Designing a minibinder against an ACT domain-containing protein from Rhodospirillaceae

Target sequence: MVLLEASTRRGFHEAVHDIAEAINAAGGWVVTHQFFSNRLASIAFELPARELAAFAAALGDLGVTLHQPVPDRGTEATEIAVQLSITFVQDGPDIRRDVPAFG

Starting binder: SRELVAELKSASNQVFLIFVALDKALSEASGGARRAIRELIGEALTAPEILRHLIRAEQETVRREEAQ

This is the structural model for those sequences.
């Protein structure tokens, strides 16, 4: 299990959408998610370990800043579990979600 | 098969994108539309649960076949 924290000034839905597409492009898939508010989301996903570094670079290109380095997994094809917590730095009130979420 | 695993993973990613779109619609909705969208999200939550189960099961089938 790899635990990652990130932040972005991008809009909530636009950033989450692009993160999901980056996960798919890395050969991964979303296992669960939690949308806590308009300022905080968590996405649990899996991807081949060898794709983790490229995925991290893709997040930077998307305007999503990781708060820690990711391990270089070289050529490992084994899937690893990642939990990504994203803080959305926005002006305006915190709007809590009132819908069910997994996890 | 590996092909089925890939197809199910793709389906799971598409379902997640639908939830993102529905959450966006919910944030813009009011009144009856908001209530209906919230209900739809709640009813749709079984799809990712089933997909996770199917993906895990098919991954195990592939592992067993490749160990032969």
């Amino acid at each position: 299990m790899v635990l990652l924290e990130a932040s972005t000034r991008r809009g909530f839905h636009e950033a989450v959408h692009d993160i999901a597409e980056a996960i798919n492009a890395a050969g991964g898939w979303v296992v669960t998610h939690q949308f806590f508010s308009n300022r905080l989301a968590s996405i649990a996903f899996e991807l081949p370990a060898r794709e983790l570094a490229a995925f991290a670079a893709a997040l930077g290109d998307l305007g999503v800043t990781l708060h820690q380095p990711v391990p270089d997994r070289g050529t490992e094809a084994t899937e690893i579990a990642v939990q990504l917590s994203i803080t959305f730095v926005q002006d305006g009130p915190d709007i809590r979600r009132d819908v069910p979420a997994f996890g | 098969s590996r092909e089925l695993v890939a197809e199910l993973k793709s389906a799971s990613n598409q379902v997640f994108l639908i939830f993102v779109a529905l959450d966006k619609a919910l944030s813009e909705a009011s009144g009856g539309a908001r209530r209906a969208i919230r209900e739809l999200i709640g009813e749709a939550l079984t799809a990712p649960e089933i997909l996770r189960h199917l993906i895990r099961a098919e991954q195990e089938t592939v592992r067993r076949e490749e160990a032969q």

All structures here were predicted, and every outcome was computed from them, not measured.

Round 1. Under D23->S + L45->I, the predicted interface became weaker. On the binder's first helix, serine kept the hydrogen bond to target H13 but lacked the charge for aspartate's salt bridge with target R97. On the second helix, isoleucine lost leucine's contact with target P100 and F102. Either loss could have been responsible.

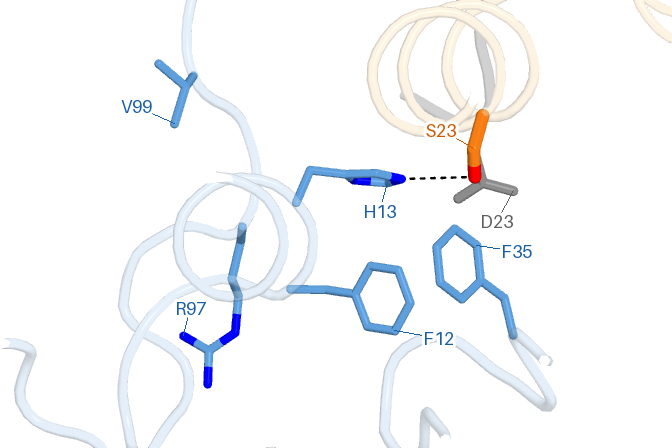
D23->S near target H13, F35 and R97, with the old side chain gray, the new one orange and target residues blue. Throughout, dashed lines are the polar contacts of just the one model drawn; the discussion ignores those that don't recur across predictions.

Round 2. In this binder, F16->H + D23->K greatly reduced predicted binding. Binder F16, on the first helix, had nestled among target V16, A20, V30, H33, F35 and I43, a mostly nonpolar patch. Histidine hydrogen-bonded there but reached only V30 and H33. Lysine reversed the charge at position 23, losing the links to target H13 and R97.

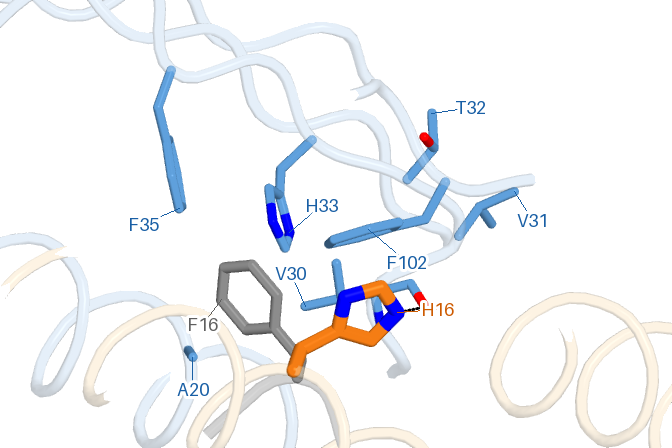
F16->H near target A20, V30, H33 and F35.

Round 3. The thing to know about L17->H + R38->Q is that it strengthened the modelled interaction, giving a new running best. The first-helix histidine still touched target H17 and added a hydrogen bond to target E21, which leucine cannot make. That bond may have helped, although the second-helix glutamine also gave up arginine's salt bridge with target D98.

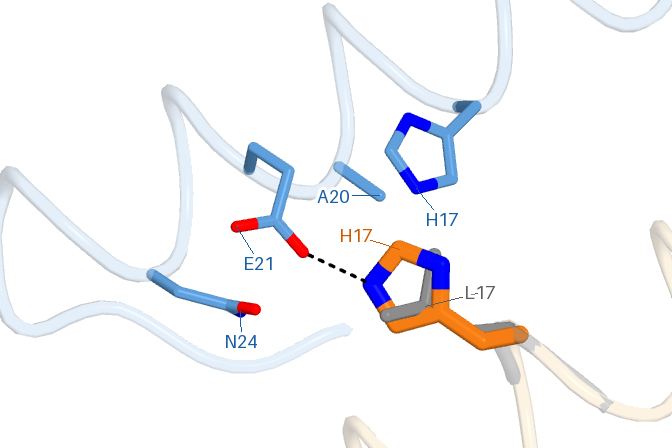
L17->H near target H17 and E21.

Round 4. Upon F16->V + I41->L, the complex was predicted to form far less readily. Valine reached only target A20 and V30, while binder position 41 made no lasting contact before or after. The likelier cause was a side chain too small to cover the patch.

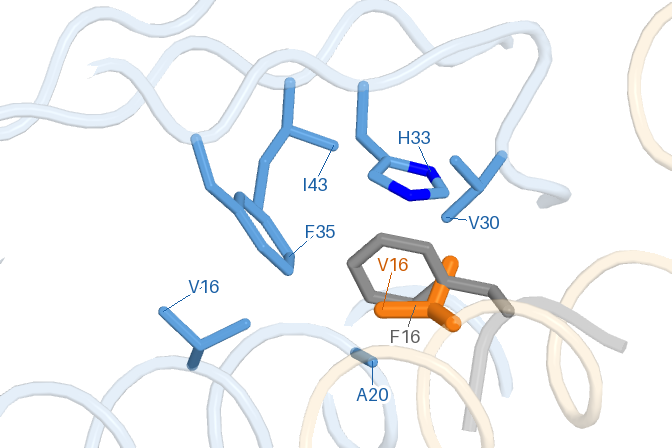
F16->V near target V16, A20, V30 and F35.

Round 5. In the predictions, S12->V + F16->D appeared to compromise binding severely. Valine, on the first helix, exchanged serine's hydrogen bond to the target V30 backbone for contact with target W29. Aspartate kept only a hydrogen bond to target H33, and its charge probably suited the nonpolar surroundings poorly. Binder N13 also lost its bonds to the target backbone.

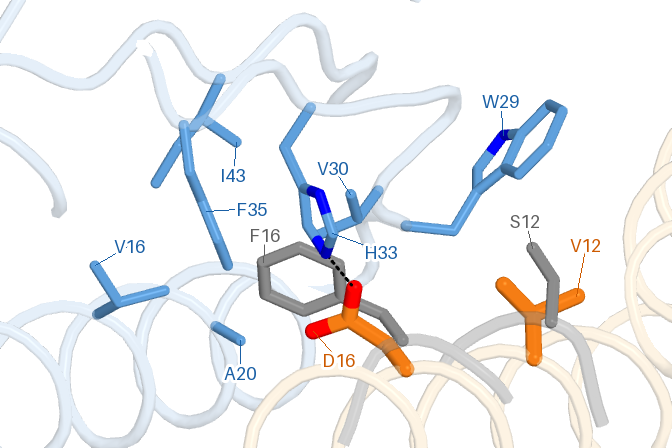
F16->D + S12->V near target W29, V30 and H33.

Round 6. N13->Y + F16->Y left the binder's predicted hold looser than that of the running best. Tyrosine at 16 preserved much of the ring's packing and hydrogen-bonded to target H33. At 13, it lost asparagine's hydrogen bonds to target N24 and the backbone of G28 and V30, which its bulk may not have made up for.

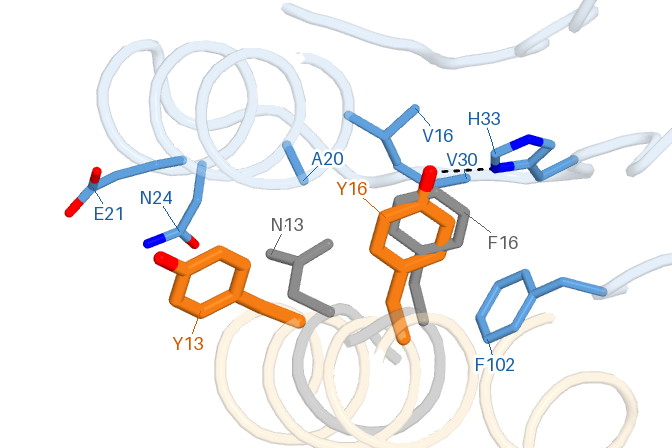
F16->Y + N13->Y near target A20, N24, V30 and H33.

Round 7. Under H17->M + F19->Y, the predicted interface became much weaker. Methionine stayed against target H17 and E21 but lost the hydrogen bond to E21. Tyrosine, also on the first helix, kept contact with target H33 and added F35. These small changes did not explain so large a drop.

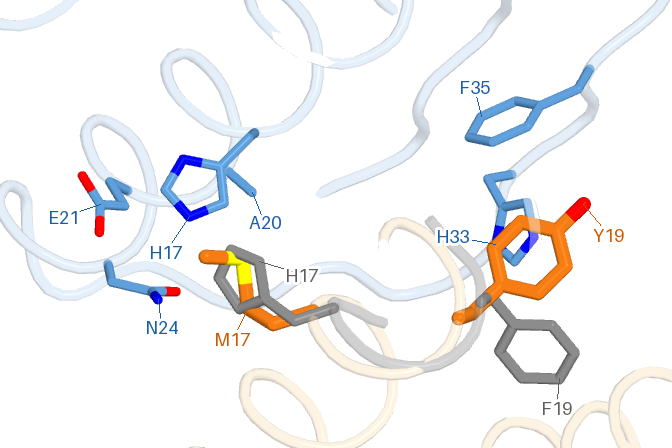
H17->M + F19->Y near target H17, E21, H33 and F35.

Round 8. In this binder, F19->I + K24->L boosted predicted binding, and both edits were carried forward. Isoleucine still touched target H33, and leucine, like lysine, lay against target H13 with a backbone hydrogen bond to it. Elsewhere, binder K9 gained a bond to the target G27 backbone while binder S12 lost its bond to V30. The contacts left the gain unexplained.

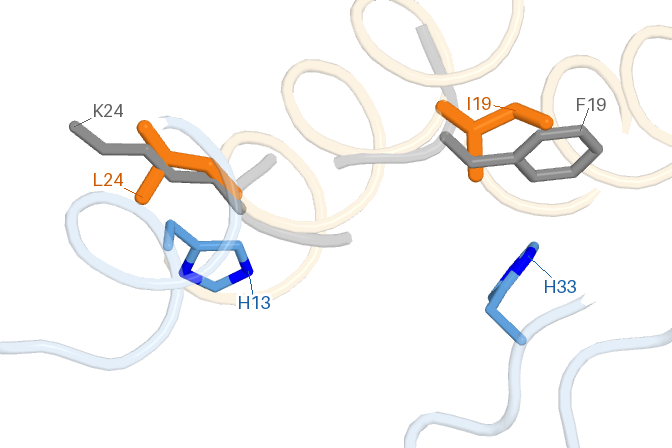
K24->L + F19->I near target H13 and H33.

Round 9. K9->Q + L24->I greatly weakened the modelled interaction. Glutamine, on the first helix, still touched target W29 but lost lysine's salt bridge with target E79 and its bond to the G27 backbone. Isoleucine lost the backbone hydrogen bond to target H13, perhaps because side chains branched at the beta carbon crowd a helical backbone.

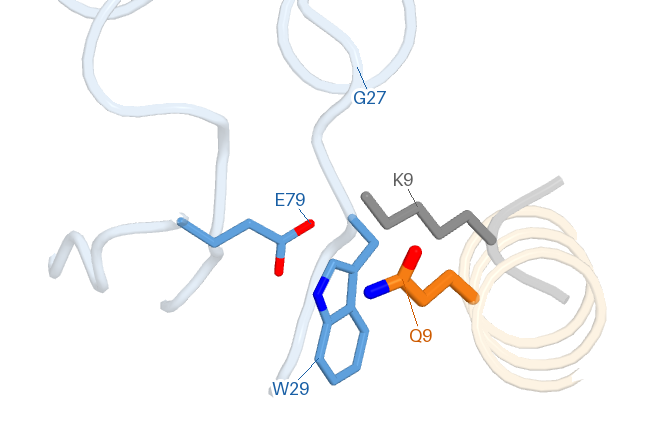
K9->Q near target G27, W29 and E79.

Round 10. Upon L24->V + R56->I, the complex was predicted to form much less readily. Valine, also beta-branched, likewise lost the backbone bond to target H13. On the second helix, isoleucine gave up arginine's salt bridge with target E46 and made no lasting contact in return.

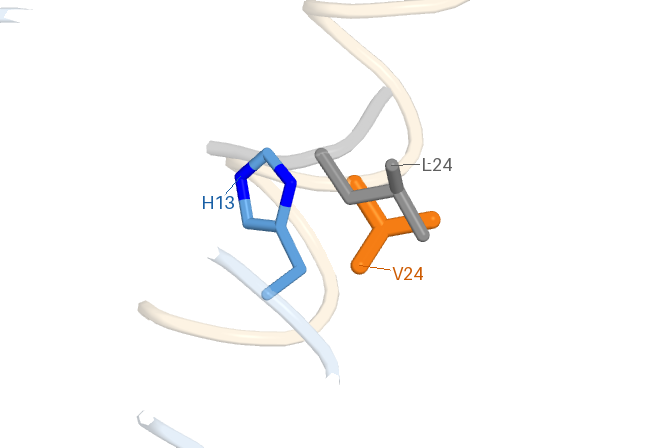
L24->V near target H13.

Round 11. In the predictions, F16->L + V20->S appeared to compromise binding badly. Leucine kept all of phenylalanine's partners and added target I43. Serine, a helical turn along, lost valine's contact with target H13 and V16 and touched F35 instead. This suggested a need for nonpolar bulk at 20, though leucine may also have fitted less well than a flat ring.

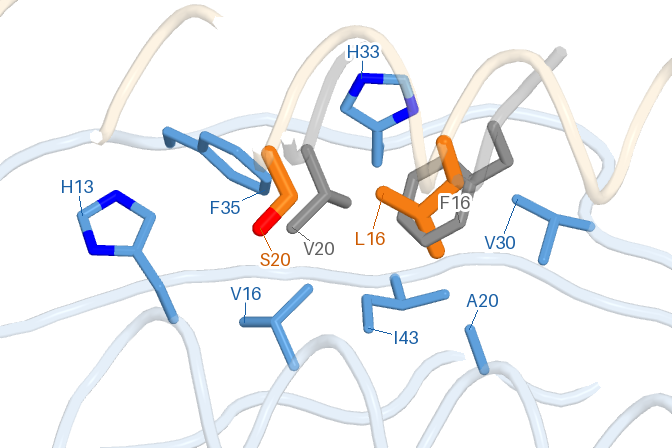
F16->L + V20->S near target H13, V16, F35 and I43.

Round 12. L24->K + P48->L tightened the predicted hold, and this design became the running best. The restored lysine met target H13 just as leucine had. Leucine at 48 only grazed target H33, where proline had made no lasting contact. Removing a proline may have steadied the second helix, but neither edit was tested alone.

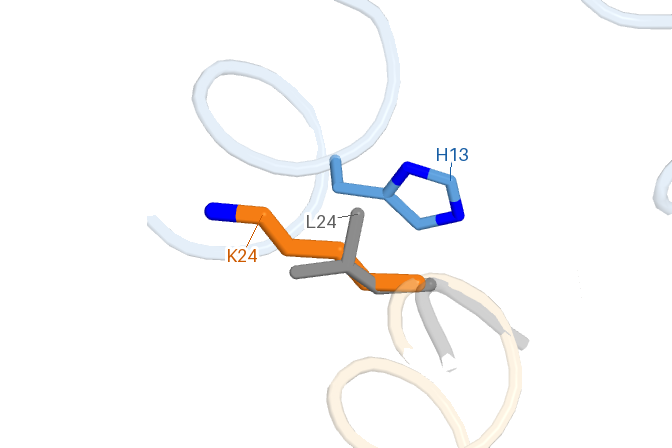
L24->K near target H13.

Round 13. Under H17->L + D23->E, the predicted interface became neither stronger nor weaker, so the running best stood. Leucine lost the hydrogen bond to target E21. Glutamate lost contact with target H13 but kept the R97 salt bridge. Neither side-chain hydrogen bond therefore seemed indispensable.

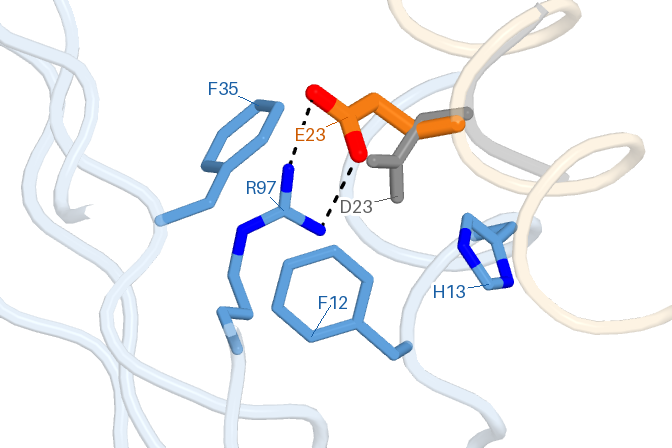
D23->E near target H13, F35 and R97.

Round 14. In this binder, F16->R + L45->K did not appreciably alter predicted binding and was not kept. Arginine lost most of the ring's packing but hydrogen-bonded to target H33 and the backbone of V30 and G103. Lysine stayed against target F102 and bonded to its backbone. These long side chains may have repaid the lost packing with polar contacts.

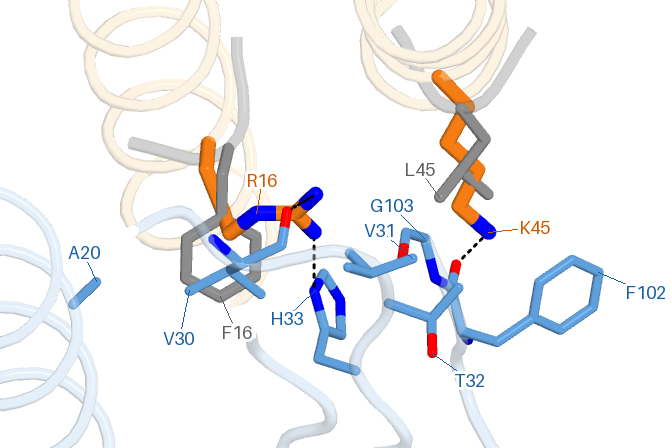
F16->R + L45->K near target V30, H33, F102 and G103.

Round 15. L45->I + R56->I weakened the modelled interaction. At 45, isoleucine merely brushed target F102, against which leucine had rested. At 56, it lost both target W29 and the salt bridge with E46. Each edit had appeared in an earlier setback, but never alone.

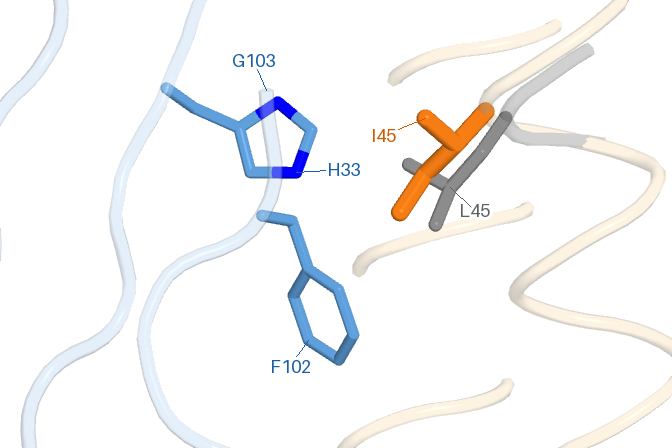
L45->I near target H33, F102 and G103.

Round 16. Upon K24->L + L48->V, the complex was predicted to form about as readily, and the running best stayed. Leucine preserved the backbone bond to target H13, and valine grazed target V31 instead of H33. Lysine's charge thus seemed dispensable at 24, as did leucine's extra size at 48.

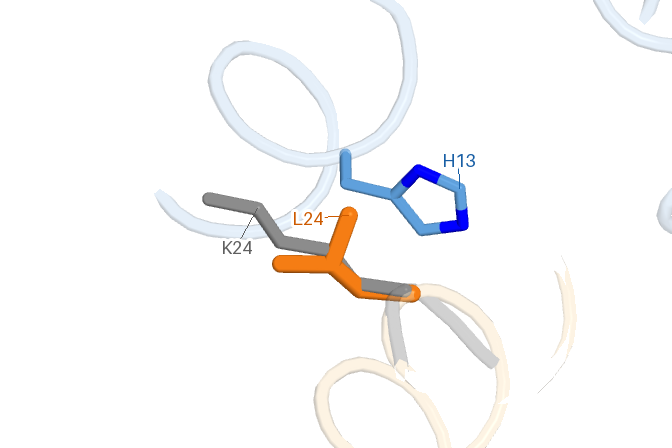
K24->L near target H13.

Round 17. In the predictions, F16->K + I55->D appeared to compromise binding heavily, and the binder adopted a different pose. Lysine made no lasting contact with the patch around target V30, and the second-helix aspartate lost isoleucine's contact with target W29. Placing charges at both nonpolar sites probably unsettled the arrangement.

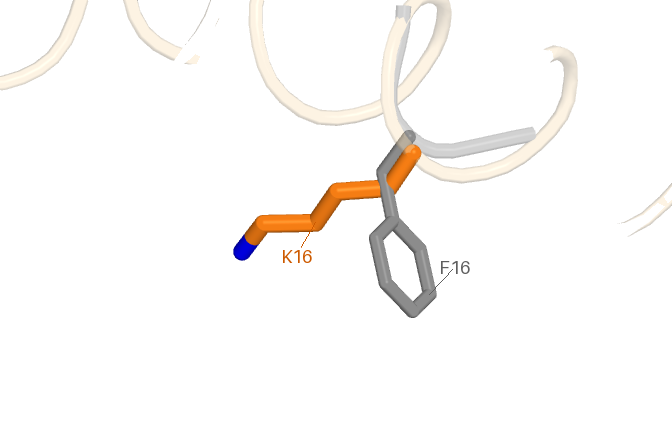
F16->K, with the old binder laid onto the new pose and no target residue close enough to draw.

Round 18. D23->Q + K24->T left the predicted hold looser than that of the running best. Neutral glutamine made a backbone bond to target H13 but lost the R97 salt bridge. Threonine, like the other beta-branched residues at 24, lost that position's backbone bond to H13.

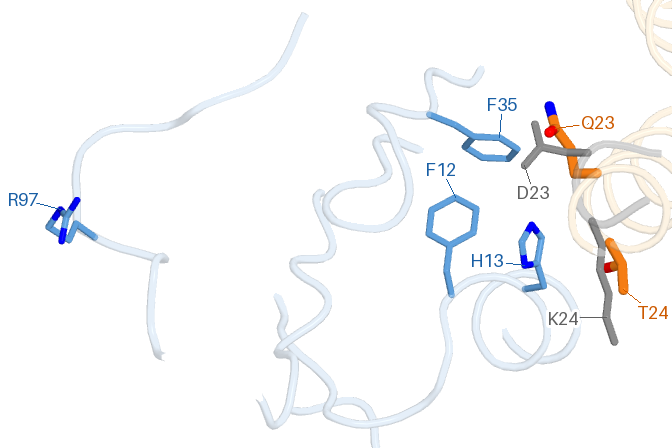
D23->Q + K24->T near target H13, F35 and R97.

The best design overall came from round 12 and carried L17->H + F19->I + R38->Q + P48->L. Its interface was predicted with confidence, and its computed binding was far better than the starting binder's.

Final binder: SRELVAELKSASNQVFHIIVALDKALSEASGGARRAIQELIGEALTALEILRHLIRAEQETVRREEAQ

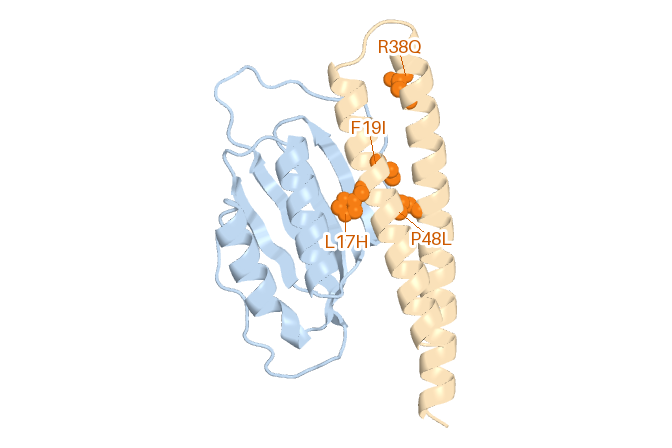
The final complex, with the target pale blue, the binder pale orange and side chains that differ from the start as orange spheres.

Because edits came in pairs, the preferences at single positions remained inferences. The predictions favored phenylalanine at binder position 16 and valine at 20, covering the target surface from H13 and V16 to V30 and F35. They favored an acidic residue at 23 for target R97, and lysine or leucine at 24 for the backbone bond to target H13. Around target W29, they favored binder N13 for hydrogen bonding, I55 for nonpolar contact, and K9 and R56 for salt bridges to target E79 and E46. The best design also placed histidine at 17 by target E21, isoleucine at 19 by target H33 and leucine at 45 by target F102.

The predictions disfavored beta-branching at 24, isoleucine at 45, removal of the charges at 9, 23 or 56, and small or polar replacements at 16 and 20. The exception was arginine at 16, which broke even when paired with lysine at 45.